# Substitutions in a minibinder against CTP pyrophosphohydrolase

The target is a CTP pyrophosphohydrolase from Micrococcales.

Target sequence: MTIPTEPTPPSPTTDAPRAPRHLQPGDGWVECTCGRRHWGLAGAAGLLVARRGEDGRVSHVLLQHRATWSDQGGTWGVPGGAIHPDETPEQGALREAHEEAGVDPALVTIVGDRVLDHGPWRYTTVLAEVVPGAHLEARATDAESLEIAWVAVEDVTSLPLLDAFRDAWPELVGRFAEVA

Starting binder sequence: MKIFIEDGKIILEIEKGKKYFRAEYNLDRRDGPILELLIYDIKGNRKDLILSAFVEIESLSNMEETFLKKIKRYSN

The two are predicted to dock like this:
């Protein structure tokens, strides 16, 4: 569940205590030519959910404040994680967002994606919009997330963002249609 | 501010301006004193959840103070 260049749940790289996790299909580290390890033997995916204001412009995105004991803990990014071997990136992103933030896949529409391809590993950010008129409730599902919040698009860059998400943000936000 | 018990949880809630603030403490939780903080925008007759967080508290005696301190950042 993280942005492509440093996805590390669950990682023992911090001093903070963490709960044991049961490994899932596709969980594991991949050594990358970029000089870092990445989580997800079949790659990783995350879901960037947007909602629009009354003017038809994207007004807010759903972000996750990562637990302090995770890699790059205390930063913000999208819900996500390792793709299961039998999943598409879209399926993995929706599953992770449901598991981590309670996003109901029936209440969002997929509108695009962005792939960060490092060769031996890739991360897909799946772009979604709340179905018009839907009441999508996203909640933190356990203490692994500090918070789940709808963040105004103009405030995103003021948050301490996960490095790869910060770098991708201008491209990600630009991929939503300006007016729906 | 209202404080009450519902479905095995201690609930704290307050409406302020166009926001509804709610905290839930699960009496059955065994992994530490954790408060679930929920913040909603009020839009007419409905409330839209805009933030969900887990907040550690030192004890039940600090619950109200912690809740009020946390929501202060979102009240303006």

All structures and binding outcomes described here are computed predictions, not measurements.

## I50→T and F54→Y

Substituting I50→T and F54→Y in the binder leaves predicted affinity about the same. T50 keeps the backbone hydrogen bond to target W150, a bond that needs no particular side chain. Y54 gains a backbone bond to target L146 but loses contact with T141, while binder R29 approaches the like-charged target R139. Gains and losses may cancel, and the starting sequence remains the working design.

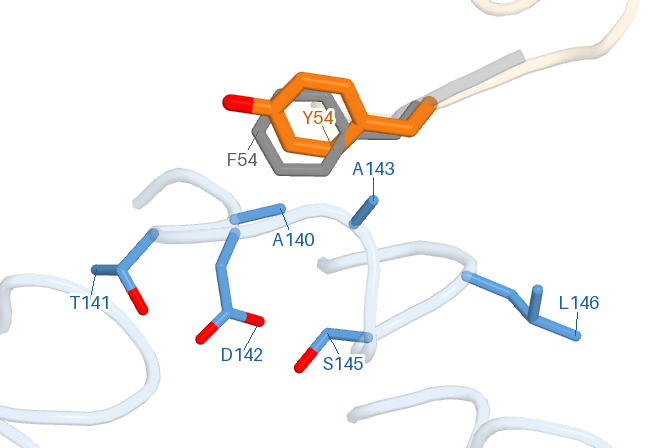
F54→Y beside target A140–A143 and L146, with the old side chain gray, the new one orange and target residues blue. The close-ups each come from a single predicted structure, whose polar contacts are dashed; the text counts only contacts that most of the models share.

## E36→R, R46→M and A53→L

Together, E36→R, R46→M and A53→L are predicted to weaken binding greatly. The variant cannot be placed reliably, so only the old contacts offer clues. E36 forms a salt bridge with target R139, which arginine would repel. R46 rests against target H135, and A53 against target E147, where leucine may not fit. The variant is discarded.

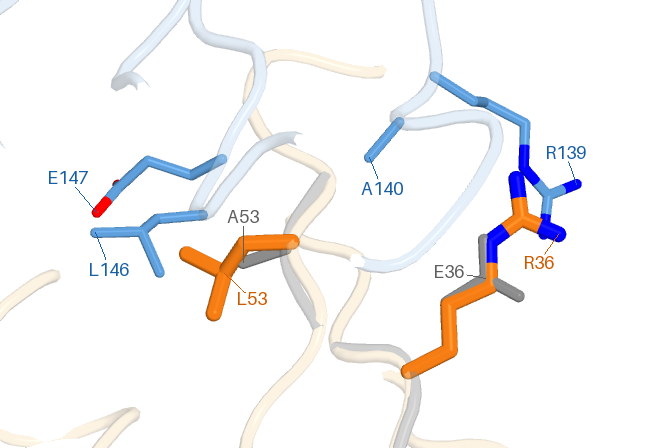
A53→L and E36→R laid onto the earlier pose, near target R139, A140, L146 and E147.

## S52→K

With S52→K alone, predicted affinity is far lower, and no dependable pose emerges. In the working design, S52 touches target R139, hydrogen-bonds to the backbone of A140 and pairs its own backbone with I148. Lysine is probably too long for this site and would bring positive charge beside R139. Serine stays.

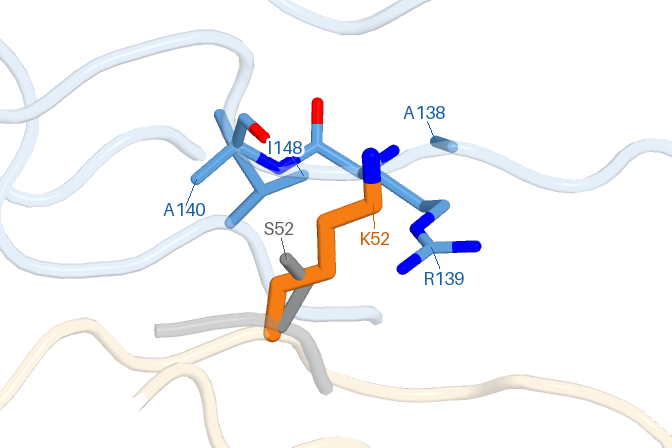
S52→K laid onto the earlier pose, among target A138, R139, A140 and I148.

## L38→E and A53→F

The variant with L38→E and A53→F severely underperforms in silico and is dropped. Its placement is uncertain, whereas the original L38 lies against target R139 and A53 against target E147. Glutamate could in principle pair with the arginine, so crowding by phenylalanine is a plausible cause, although the two substitutions cannot be separated.

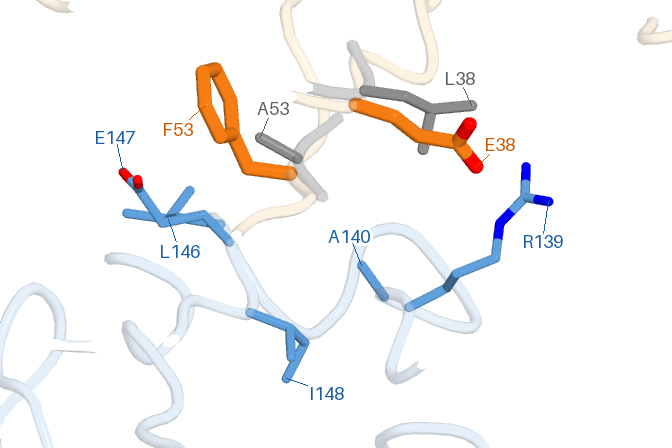
A53→F and L38→E laid onto the earlier pose, near target R139, A140 and L146–I148.

## A53→P and F54→L

The predicted effect of A53→P with F54→L is strongly negative, and no convincing complex forms. Proline lacks a backbone NH and may distort the binder's fifth strand, which carries most of the interface. Leucine may also cover the target's A140–A143 loop less well than the phenylalanine ring does. Neither is kept.

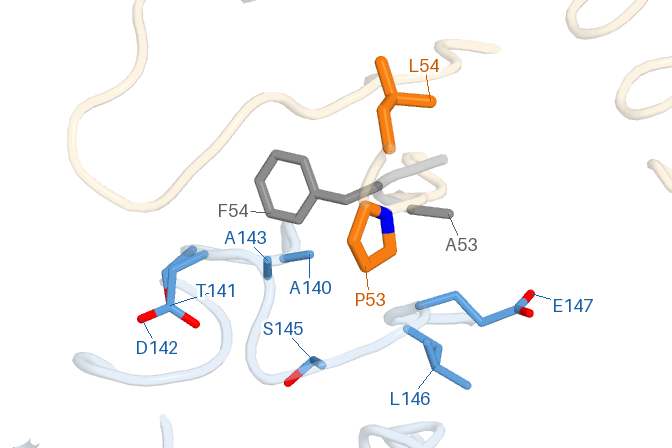
A53→P and F54→L laid onto the earlier pose, beside target A140–A143 and S145–E147.

## E24→R and L49→M

A binder carrying E24→R and L49→M is predicted to bind more weakly. The salt bridge from E24 to target R139 disappears, and in a shifted pose binder L38 also leaves that arginine. Where L49 lies against target E137 and R139, M49 only grazes target R51, H60 and A152. The charge reversal may drive the shift, but it is not isolated. The working design stands.

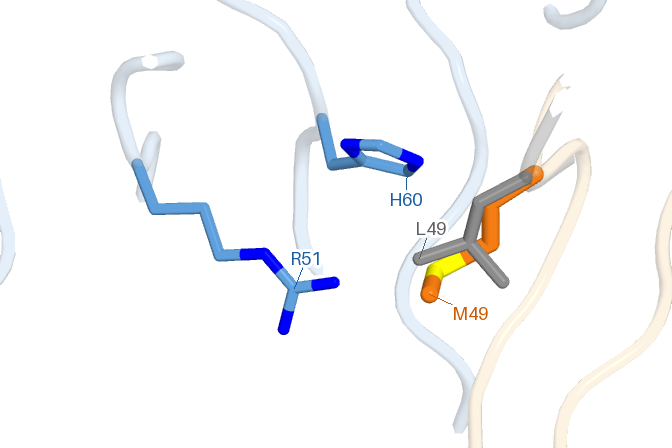
L49→M near target R51 and H60, with the old binder laid onto the new pose.

## E36→F, R46→K and L51→F

Predicted affinity is much lower with E36→F, R46→K and L51→F, and the pose is unresolved. F36 cannot form the salt bridge to target R139, K46 may alter the contact with target H135, and F51 puts a rigid ring where leucine meets target A149. Any of these could contribute, and none is retained.

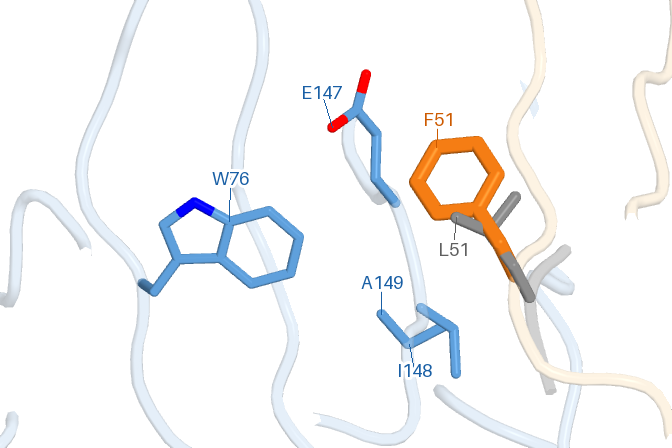
L51→F near target W76, E147, I148 and A149.

## I50→M and A53→G

The pair I50→M and A53→G is predicted to strengthen binding. M50 preserves the backbone bond to target W150 and adds packing against R51, H60 and W150, plausibly because its unbranched side chain reaches farther. G53 trades alanine's contact with target E147 for glancing ones, while binder K70 gains a salt bridge to E147. Both substitutions enter the working design, though either could account for the gain.

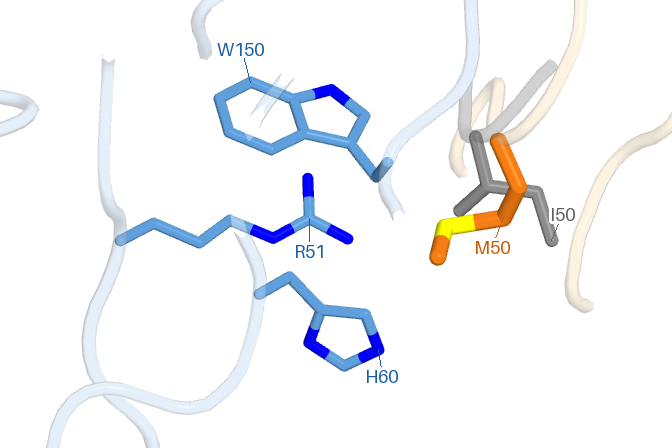
I50→M beside target R51, H60 and W150.

## D28→K

D28→K makes little difference to predicted affinity. Neither side chain at this binder loop position contacts the target steadily, which may explain why the charge reversal is tolerated. Binder F54 loses contact with target A143 at no evident cost, and D28 is retained.

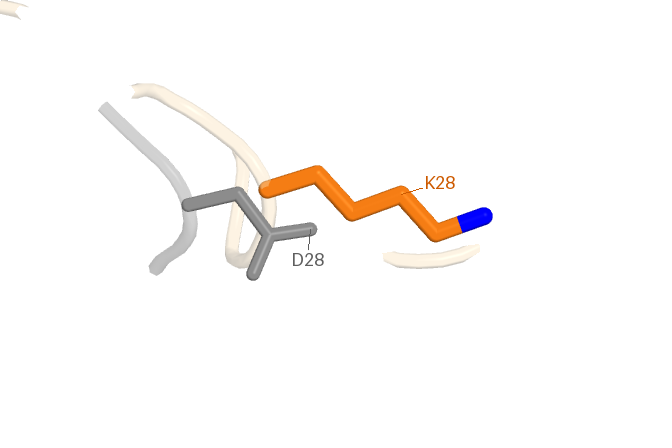
D28→K, with no target residue close enough to draw.

## D41→R, F54→Y and E64→K

Combining D41→R, F54→Y and E64→K gives a variant that outperforms the working design in silico and replaces it. Y54 keeps the contact with target A140 and the backbone bond to L146, but leaves D142 and A143. Positions 41 and 64 make no lasting target contact before or after.

Elsewhere, salt bridges form from binder D48 to target R51 and from binder R73 to target E147. Binder Y74 loses its hydrogen bond to E147, and binder R29 nears target R139. The added positive charge may suit this acidic target, but no single substitution can take the credit.

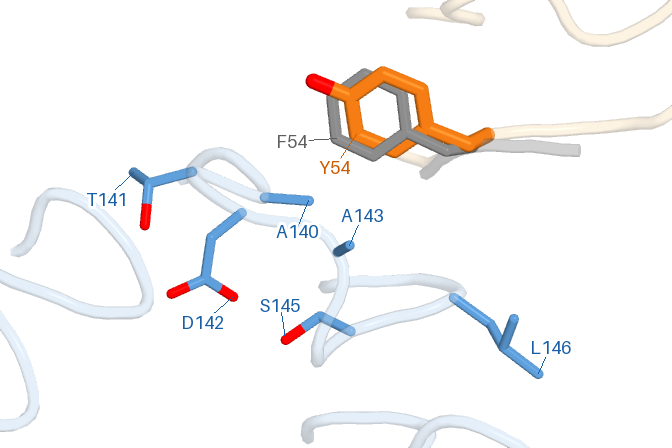
F54→Y beside target A140–A143, S145 and L146.

## E36→P, L49→Q and L51→Y

The predicted effect of E36→P, L49→Q and L51→Y is roughly neutral. Q49 keeps leucine's contact with target E137 and adds hydrogen bonds to target R51, A138 and W150. Y51 leaves target A149 but hydrogen-bonds to E147. Meanwhile, target R139 loses its contacts with binder positions 36 and 38, and target R51 loses those with D48 and M50. New polar contacts appear to offset the losses, suggesting that the E36 bridge is replaceable. The working design is unchanged.

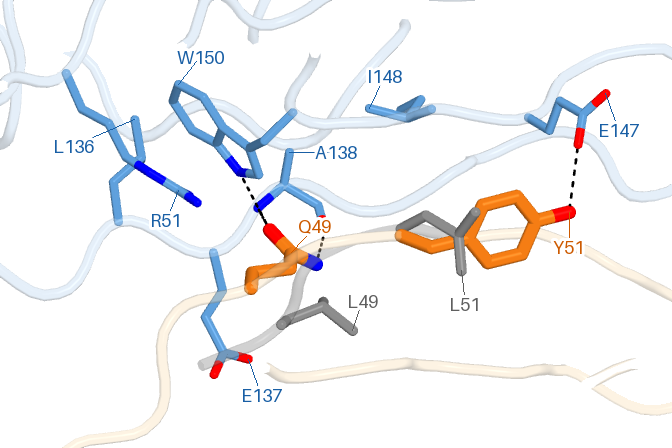
L49→Q and L51→Y among target R51, E137, A138, E147 and W150.

## R73→K

R73→K is predicted to weaken binding sharply. The salt bridge from the binder's helix to target E147 is lost, and K73 only brushes target D155 and L159. Binder D48 also loses its bridge to target R51. Since charge is conserved, arginine's reach and its broad, hydrogen-bonding guanidinium group probably matter. R73 stays.

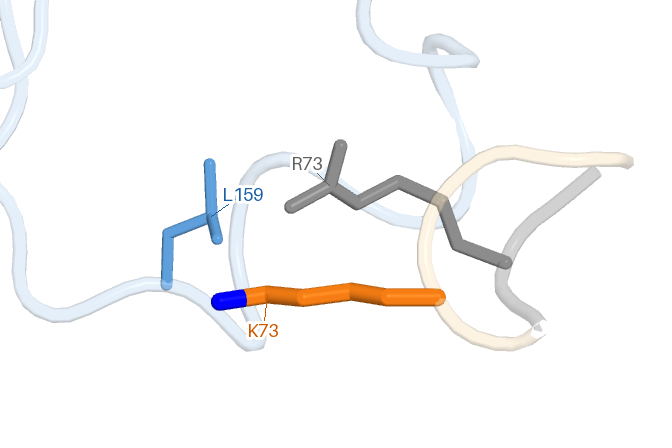
R73→K near target L159, with the old binder laid onto the new pose.

## E36→P, G53→Y and Y74→F

With E36→P, G53→Y and Y74→F, the binder is predicted to bind far more weakly, in a different pose. P36 loses the bridge to target R139, and Y53 lies against target E147 and A149. Lacking a hydroxyl, F74 gives up the hydrogen bond to the target's W150 backbone and sits against D155 and S158. Because P36 is tolerated in an earlier combination, bulk at 53 or the missing hydroxyl seems the likelier cause. The variant is set aside.

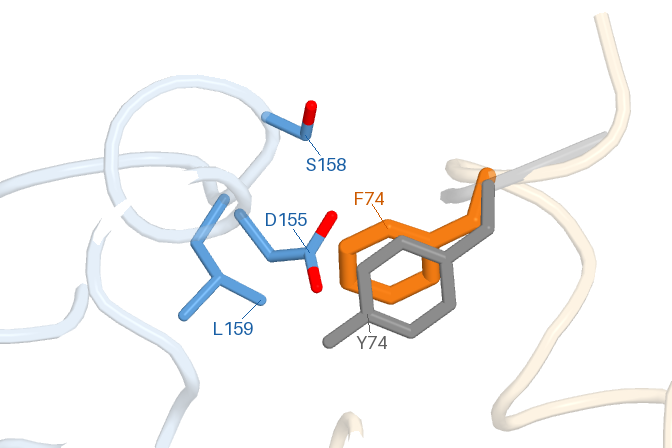
Y74→F near target D155, S158 and L159, with the old binder laid onto the new pose.

## M50→I

The reversion M50→I lowers predicted affinity. The backbone bond to target W150 survives, but target R51 loses both its packing with this side chain and its salt bridge with binder D48. Branched isoleucine may accommodate the arrangement around R51 less well than flexible methionine, which is kept.

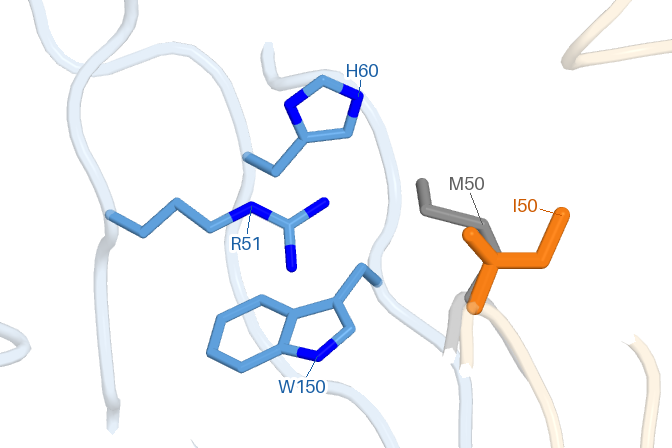
M50→I beside target R51, H60 and W150.

## K47→R and M50→I

K47→R combined with M50→I underperforms in silico. Position 47 merely exchanges a faint contact with target E137 for one with H135, while the same contacts with target R51 disappear as with I50 alone. Arginine evidently offers no rescue, and neither substitution is adopted.

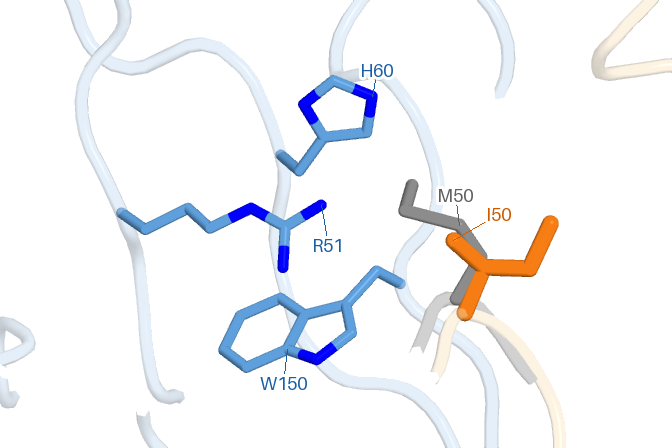
M50→I in the double variant, near target R51, H60 and W150.

## G53→A

Predicted affinity is higher with G53→A, which joins the working design. The restored methyl group rests against target E147, which glycine only skims, and alanine probably steadies the strand too. This suggests that methionine supplies the earlier gain from I50→M with A53→G. However, M50 now loses its packing against target R51, so that contact may not fully explain its value.

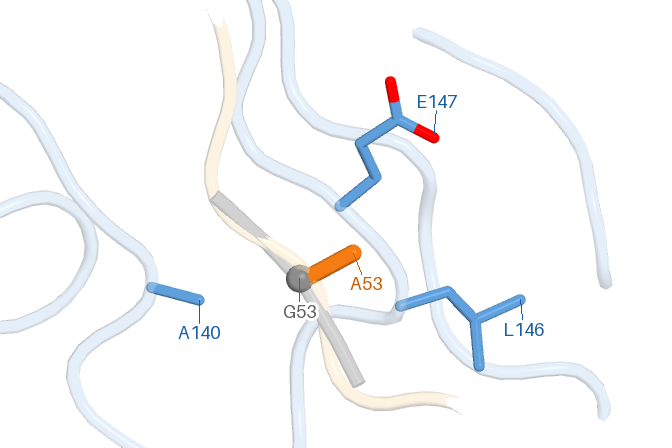
G53→A beside target A140, L146 and E147.

## N62→D

N62→D leaves predicted binding essentially unchanged. Neither asparagine nor aspartate at this position in the binder's helix engages the target steadily, so the new charge probably has little to act on. N62 remains.

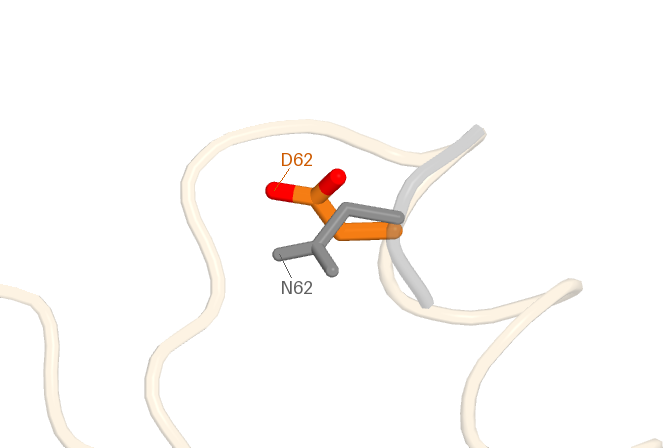
N62→D, with no target residue near enough to show.

## D31→L, L51→M and Y74→V

The combination of D31→L, L51→M and Y74→V has a large negative predicted effect and is rejected. L31 gains a marginal contact with target A143, and M51 preserves leucine's contacts with target E147 and A149. V74 loses the hydrogen bond to the target's W150 backbone and only grazes H60 and W150. That loss is a plausible cause, though not an isolated one, and new packing by binder M50 and R73 does not compensate.

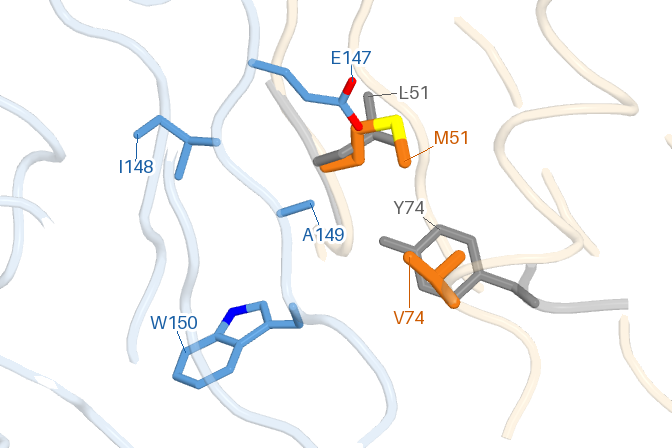
L51→M and Y74→V beside target E147–W150.

## The final design

The best design overall is the one produced by G53→A. It differs from the start by D41→R, I50→M, F54→Y and E64→K, and is predicted to bind far more tightly, with a confidently modelled interface.

Final binder sequence: MKIFIEDGKIILEIEKGKKYFRAEYNLDRRDGPILELLIYRIKGNRKDLMLSAYVEIESLSNMKETFLKKIKRYSN

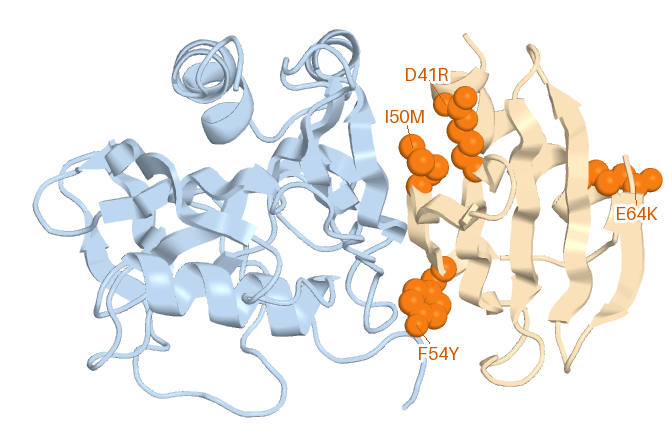
The final complex, with the target pale blue, the binder pale orange and side chains that differ from the start as orange spheres.

## What this target wants from a binder

The predictions favor a binder strand whose backbone at positions 50, 52 and 54 pairs with target W150, I148 and L146. They prefer methionine to isoleucine at 50, a small, hydrogen-bonding serine at 52 and alanine at 53. Either phenylalanine or tyrosine serves at 54, against target A140.

Around this strand, the predictions favor complementary charges: binder E36 at target R139, binder D48 at target R51, and binder K70 and R73 at target E147. Binder Y74 adds a hydrogen bond to the target's W150 backbone. Positive charge at binder positions 41 and 64 may help, but is tested only in combination.

The clearest things to avoid are lysine at 52 or 73, isoleucine at 50 and glycine at 53. Combined substitutions also argue, less directly, against bulk or proline at 53, arginine in place of the acids at 24 and 36, and loss of the tyrosine hydroxyl at 74.